The target is a Clostridia protein containing an Immunity protein 30 domain, or possibly one domain of that protein. Its site combines a greasy helical surface with an adjoining loop.

Target sequence: MYKKDWLLNQIDDLVEFLAKVFLNQTTTEYLPENIVNSTSDELYNSLDRLICEKKINEAENLLFDKIEVQNPKHLAIAINFYGKLNKLPDETLEEANYSREEINQGLNDILDKFGIKIDLK

Starting 70-residue minibinder: SNEELKYLKEYLESLEERNEAANKELFRLRKNAKTKEDYDRAQIVLKKILFLNTKITETEEQIEEVEAQQ

A model of the two together, with the target as the first chain:
């Protein structure tokens, strides 16, 4: 089993599970982008811009700096952020001085901040 | 006071135990969820986790405040 493909699939499975669970918290069938735009657009937009600019470490640092654990929409923003990163090719992550292992670690760190411990480690 | 601090720390431990139990249920659902009802249950459990984490954070801040008065 090639390690990188397995890790990509594990991250994708976790993001998909959490997105499905989180979307049931809304009264409508939102895409994750829709749920975040109404309450945290400055953070969401800043992260999206930084990803587009391939400044992934800066984006992750901003996420951890701004996240508020009492705000469930920040959880949605974080899940969306790591989901977007996990869709990037390994080459793109490497060019940004980042890695798929760091996606996994960052997502786990965010979940831990929100008190979610569903055996990622 | 020391008595207040002891009470808060015992309360915190209780919250953490309840959060751990809720996380075990969410983990079980992650491994086994297939139906809409499974995801409805998972959403309830997730809401409980987030509530407990908020109470944990609040209780930790109260402990820091009491300790800072000493």
């Amino acid at each position: 089993m090639y390690k990188k493909d397995w890790l990509l699939n594990q991250i994708d499975d976790l993001v998909e599970f959490l997105a499905k669970v989180f979307l049931n918290q809304t009264t409508t069938e939102y895409l994750p982008e829709n749920i975040v735009n109404s309450t945290s657009d400055e953070l969401y937009n800043s992260l999206d811009r930084l990803i587009c600019e391939k400044k992934i470490n800066e984006a992750e640092n901003l996420l951890f700096d701004k996240i508020e654990v009492q705000n469930p929409k920040h959880l949605a923003i974080a899940i969306n952020f790591y989901g977007k990163l996990n869709k990037l090719p390994d080459e793109t992550l490497e060019e940004a001085n980042y890695s798929r292992e760091e996606i996994n670690q960052g997502l786990n760190d965010i979940l831990d901040k929100f008190g979610i411990k569903i055996d990622l480690k | 006071s020391n008595e207040e601090l002891k009470y808060l720390k015992e309360y915190l431990e209780s919250l953490e135990e309840r959060n751990e139990a809720a996380n075990k249920e969410l983990f079980r659902l992650r491994k086994n969820a297939k139906t809409k009802e499974d995801y409805d249950r998972a959403q309830i459990v997730l809401k409980k986790i987030l509530f407990l984490n908020t109470k944990i954070t609040e209780t930790e801040e109260q402990i820091e405040e009491v300790e800072a008065q000493q």

The binder's first helix and second helix both face the site. Every structure here is modelled, and every binding outcome is predicted rather than measured. Mutations are always in the binder, and each variant is compared with the reference, the best design so far.

How would p.Phe27Glu/p.Lys47Leu change engagement with the target? Binder Phe27 rests on target Ile118 and Asp119, and Lys47 on target Gln25. Predicted engagement weakens greatly, with no reliable pose. Glutamate may be repelled by Asp119, though either mutation could be responsible.

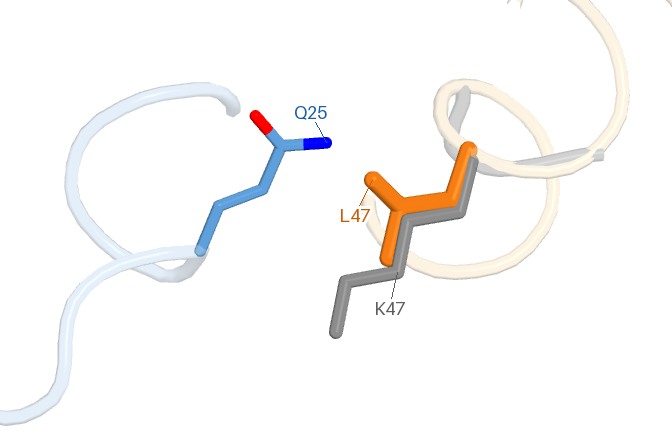
p.Lys47Leu overlaid on the reference pose near target Gln25, with the old side chain gray, the new one orange and target residues blue. Here and below, any dashes link polar atoms that lie close in one sampled model; some don't hold up in repeat predictions, and the text doesn't count them.

Could p.Asn19Leu/p.Gln43Arg weaken the interaction? Binder Asn19 hydrogen-bonds to the backbone of target Gly115, while Gln43 bonds to that of target Val21 and Asn24. Unlikely; it should strengthen it, and this variant becomes the reference. Both new side chains only graze the target, so their contacts do not explain the gain.

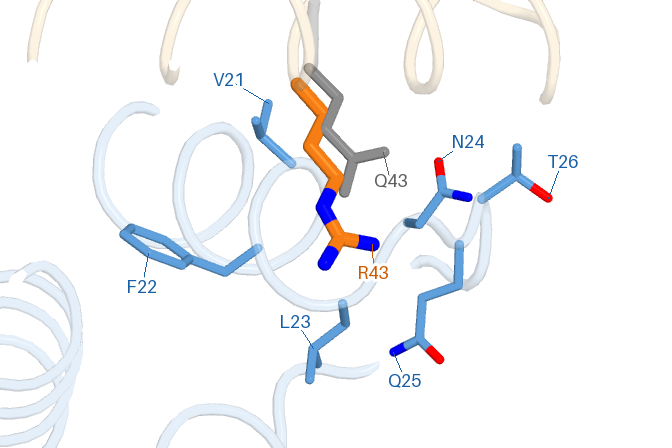
p.Gln43Arg beside target Val21, Phe22 and Asn24.

How would you characterise the impact of p.Asn23Gln/p.Leu46Val on the bound state? Binder Asn23 hydrogen-bonds to the backbone of target Gly115 and Lys117, and Leu46 nestles against target Val21, Phe22 and Ile116. The modelled complex is strongly destabilised. Gln23 keeps the bonds but loses contact with Ile116, Val46 reaches only Phe22, and other contacts slip. A longer amide and a shorter hydrophobe probably spoil a close fit.

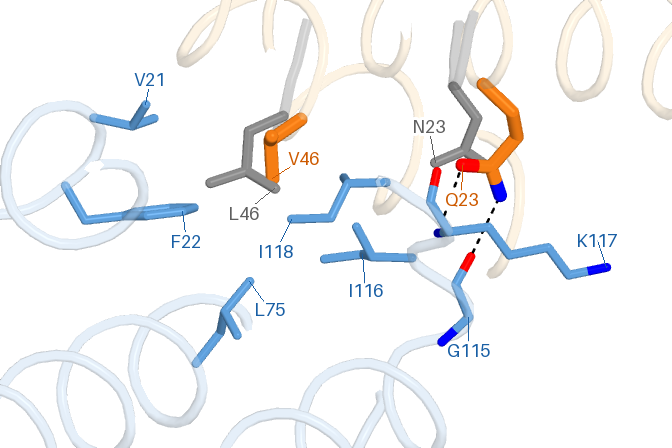
p.Asn23Gln/p.Leu46Val among target Val21, Phe22, Gly115, Ile116 and Lys117.

What would p.Leu26Glu/p.Leu29Gln do to engagement? Binder Leu26 lies against target Phe17 and Ile118, and Leu29 brushes Phe17. Predicted engagement falls sharply, and no dependable complex emerges. Burying a charge against two oily side chains is a plausible cause, though Gln29 may contribute.

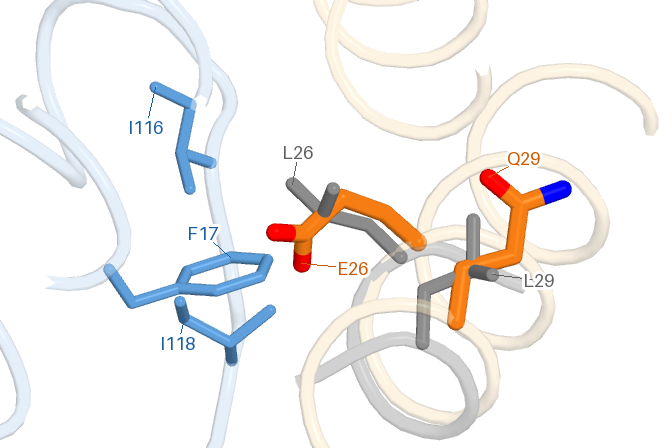
p.Leu26Glu/p.Leu29Gln overlaid on the reference pose near target Phe17 and Ile118.

Could p.Ala42Ile/p.Arg43Tyr weaken the interaction? Binder Ala42 sits against target Val21, and Arg43 skims target Val21, Phe22 and Asn24. Yes, it is predicted to weaken it severely, leaving the pose uncertain. Branched isoleucine may not fit where a methyl group sufficed, but the tyrosine cannot be ruled out.

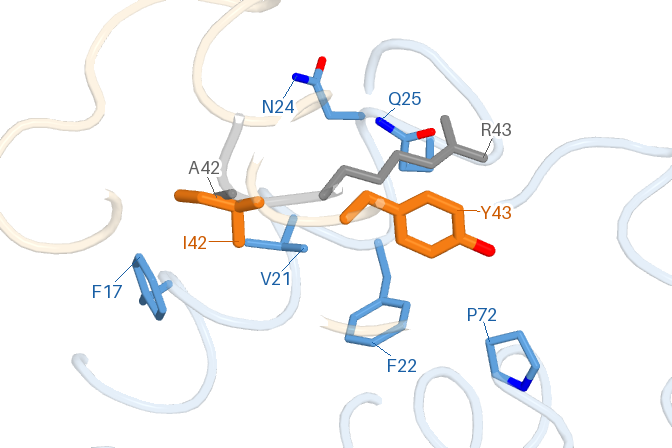
p.Ala42Ile/p.Arg43Tyr near target Val21, Phe22 and Asn24.

How does p.Phe27Leu/p.Arg30Glu affect the bound state? Binder Phe27 now touches target Ile118, and Arg30 lies along target Leu14 and Phe17. Predicted stability is essentially unaltered, so the reference stays. Leu27 still meets Ile118, Glu30 contacts Phe17 and Ile118, and binder Leu29 and Ala42 settle onto Phe17. Neither the ring nor the positive charge seems essential.

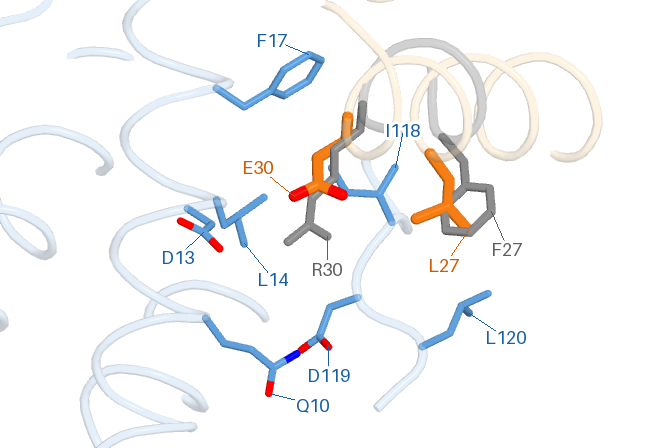
p.Phe27Leu/p.Arg30Glu near target Leu14, Phe17 and Ile118.

How would p.Leu26Met change engagement? The leucine it replaces bridges target Phe17 and Ile118. Engagement is predicted to weaken. Methionine reaches the same partners, so hydrophobicity alone seems insufficient. Leucine's branched, less flexible shape probably fills this space better.

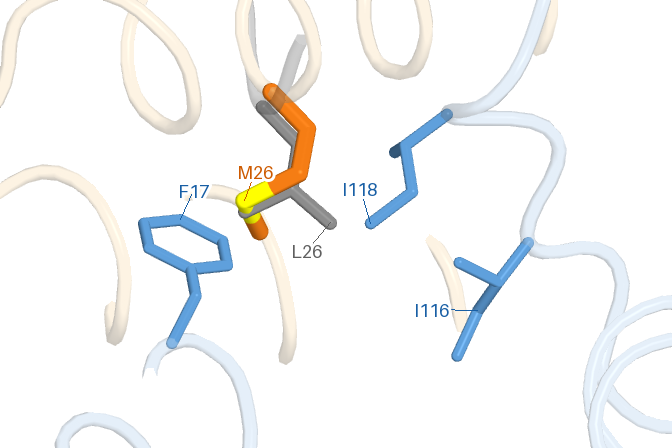
p.Leu26Met beside target Phe17, Ile116 and Ile118.

Might p.Leu19Ile/p.Arg30Gln weaken the interaction? Binder Leu19 grazes target Gly115, and Arg30 leans on target Leu14 and Phe17. Unlikely; it should stay similar, and the reference is unchanged. Ile19 packs against Gly115, Gln30 meets Phe17 and Ile118, and binder Ala42 gains Phe17. The carbon stem shared by arginine, glutamate and glutamine may be what serves at position 30.

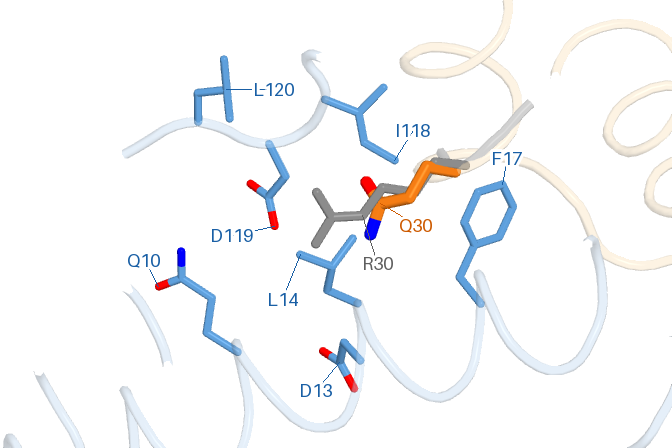
p.Arg30Gln near target Leu14, Phe17 and Ile118.

What is the impact of p.Thr35Asp/p.Ala42Gln on the bound state? Binder Thr35, in the loop between the helices, just reaches target Thr26, while Ala42 abuts target Val21. The model is greatly destabilised and has no trustworthy pose. Crowding at position 42 would account for both this and the isoleucine result, although each had a companion mutation.

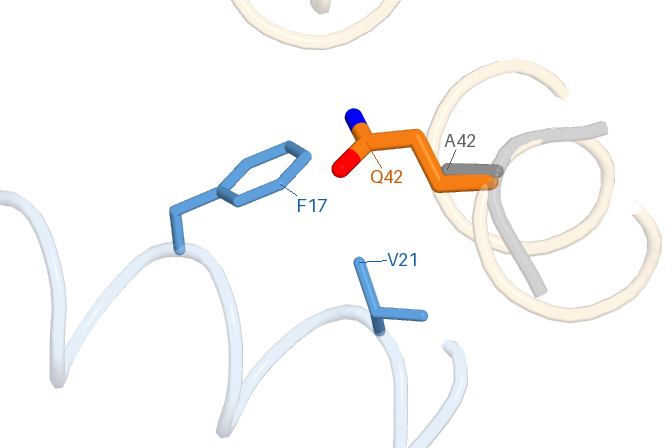
p.Ala42Gln overlaid on the reference pose near target Phe17 and Val21.

How would p.Asn23Ile/p.Arg30Leu alter engagement? Binder Asn23 bonds to the target backbone at Gly115 and Lys117, and Arg30 covers target Leu14 and Phe17. Predicted engagement is far weaker, with no settled pose. Isoleucine's side chain cannot hydrogen-bond, and position 30 has tolerated other changes, so losing Asn23 is the likelier cause.

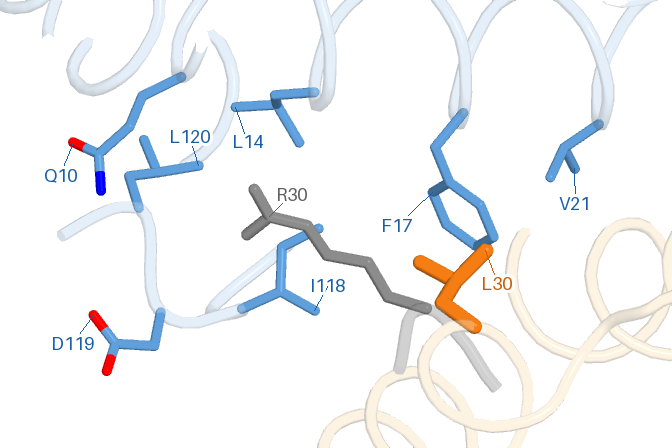
p.Arg30Leu overlaid on the reference pose near target Leu14, Phe17 and Ile118.

Could p.Phe27Ile/p.Tyr39Ile loosen the interaction? Binder Phe27 contacts target Ile118, and Tyr39 spreads across target Phe17, Lys20, Val21 and Thr26. Unlikely; predicted binding stays similar, and the reference stands. Ile27 retains Ile118, while Ile39 keeps Lys20 and Val21. A smaller nonpolar side chain apparently suffices at both positions.

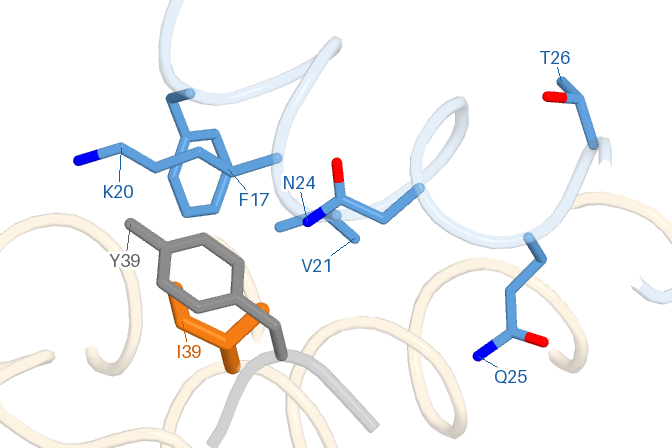
p.Tyr39Ile beside target Phe17, Lys20 and Val21.

How would you describe the bound state after p.Leu26Tyr/p.Asn53Arg? Binder Leu26 fits against target Phe17 and Ile118, and Asn53 hydrogen-bonds to the backbone of target Lys113 and Phe114. It is predicted to be heavily destabilised, with no convincing pose. Tyrosine may overfill leucine's space, and arginine may be too long to reproduce asparagine's bonds. Either could be enough.

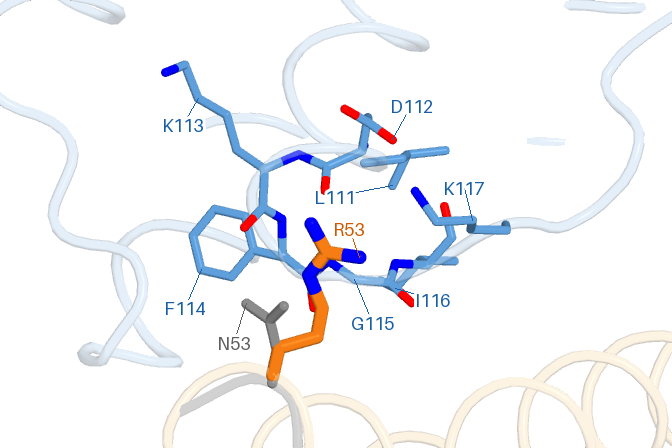
p.Asn53Arg overlaid on the reference pose near target Lys113, Phe114 and Gly115.

What would p.Tyr39Glu/p.Ala42Glu mean for engagement? Both binder residues touch target Val21, and Tyr39 also covers target Phe17, Lys20 and Thr26. Predicted engagement drops steeply, and the binder cannot be reliably placed. Two carboxylates probably suit this largely nonpolar patch poorly, despite the nearby lysine, and position 42 is again enlarged.

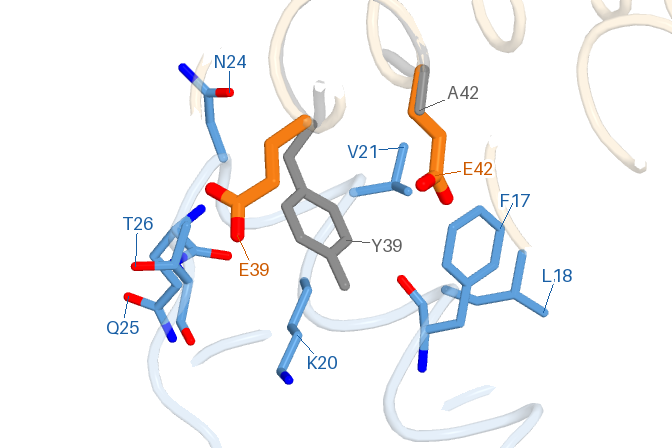
p.Tyr39Glu/p.Ala42Glu overlaid on the reference pose near target Phe17, Lys20 and Val21.

Could p.Phe27Lys/p.Thr57Val weaken the interaction? Binder Phe27 rests on target Ile118, while Thr57 has no lasting target contact. Unlikely; it is expected to strengthen it, making this the new reference. Lys27 still packs on Ile118, Val57 brushes target Val69, and binder Arg43 gains a hydrogen bond to target Asn24. Lysine may complement target Asp119, but no salt bridge appears and neither mutation is tested alone.

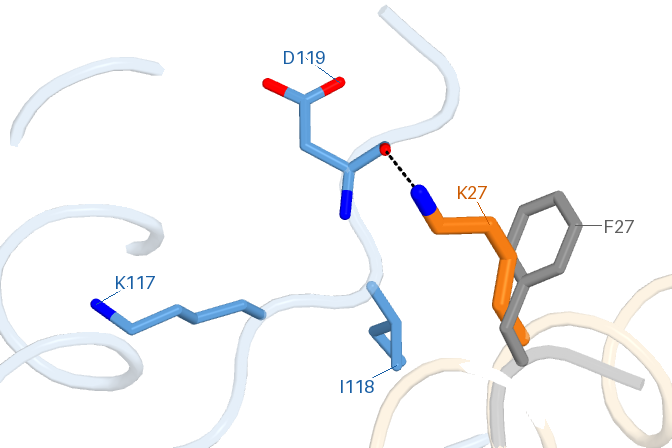
p.Phe27Lys near target Lys117, Ile118 and Asp119.

How would you characterise the impact of p.Lys48Glu on the bound state? Binder Lys48, in the second helix, makes no steady contact with the target. The modelled complex is stabilised, and the mutation joins the reference. Glu48 makes none either, so contacts offer no explanation. An effect on the binder's own helix or overall charge is possible.

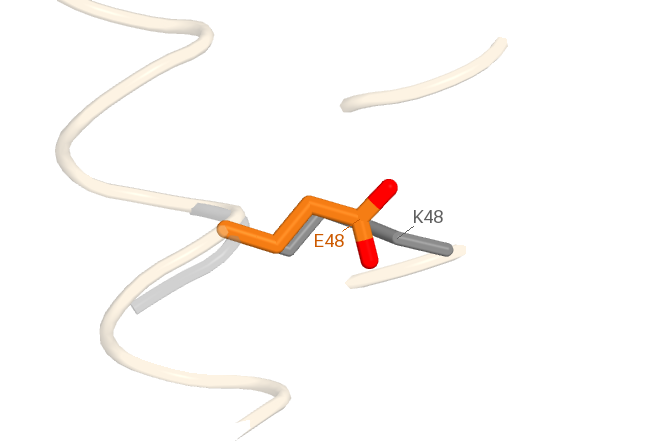
p.Lys48Glu, with no target residue close enough to draw.

How would p.Tyr39Trp/p.Arg43Met change engagement? Binder Tyr39 covers target Phe17, Lys20 and Val21, while Arg43 now hydrogen-bonds to target Asn24 and the Val21 backbone. Predicted engagement is about the same, so the reference is kept. Trp39 retains all three partners, but Met43 only skims Val21. Either Arg43's bonds matter little or the larger ring offsets their loss.

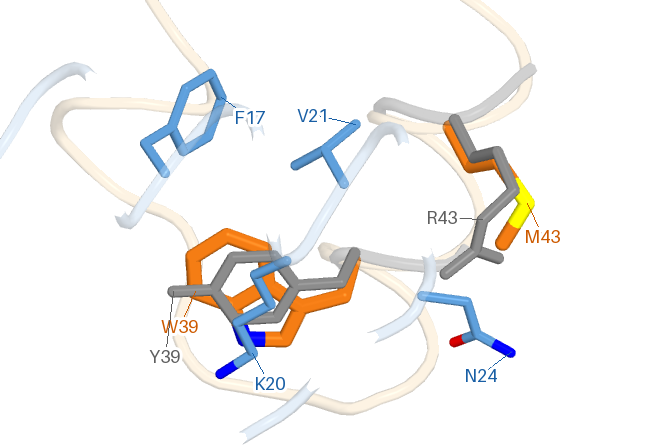
p.Tyr39Trp/p.Arg43Met near target Phe17, Lys20, Val21 and Asn24.

Could p.Leu50Trp weaken the interaction? Binder Leu50 tucks among target Phe22, Leu75 and Phe114. Yes, it likely weakens it greatly. Trp50 keeps Phe114, reaches target Pro72 and bonds to the backbone of target Val69, but loses Phe22 and Leu75. The ring seems too large for the pocket, and a new hydrogen bond does not compensate.

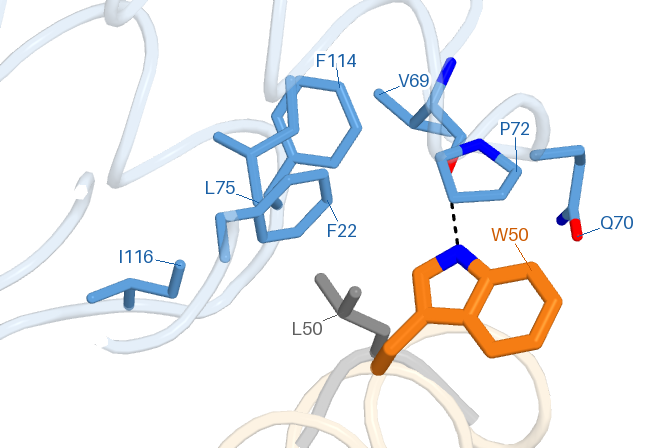
p.Leu50Trp among target Phe22, Val69, Pro72, Leu75 and Phe114.

The best design carries p.Asn19Leu/p.Phe27Lys/p.Gln43Arg/p.Lys48Glu/p.Thr57Val. It is predicted to bind far better than the start, with a confidently modelled interface.

Final sequence: SNEELKYLKEYLESLEERLEAANKELKRLRKNAKTKEDYDRARIVLKEILFLNTKIVETEEQIEEVEAQQ

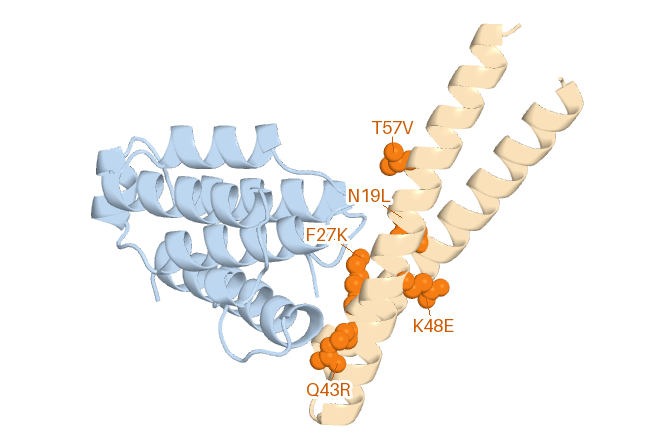
The final complex, with the target pale blue, the binder pale orange and side chains that differ from the start as orange spheres.

The predictions favor a closely fitted hydrophobic core: binder Leu26 against target Phe17 and Ile118, Ala42 against Val21, Leu46 against Val21, Phe22 and Ile116, and Leu50 against Phe22, Leu75 and Phe114. They also favor keeping binder Asn23 and Asn53, whose short amides bond to the target backbone between Lys113 and Lys117. Among these, only the leucines at 26 and 50 are tested by single mutations.

The rim looks more forgiving. Binder position 39 accepts aromatic or aliphatic bulk, 30 accepts long polar side chains, and 27 accepts hydrophobes or lysine. The modelled gains come from the periphery, with Leu19 plus Arg43, Lys27 plus Val57, and Glu48 alone. The predictions argue against enlarging positions 42 or 50, reshaping Leu26 or Leu46, and placing acidic side chains at 26, 27, 39 or 42.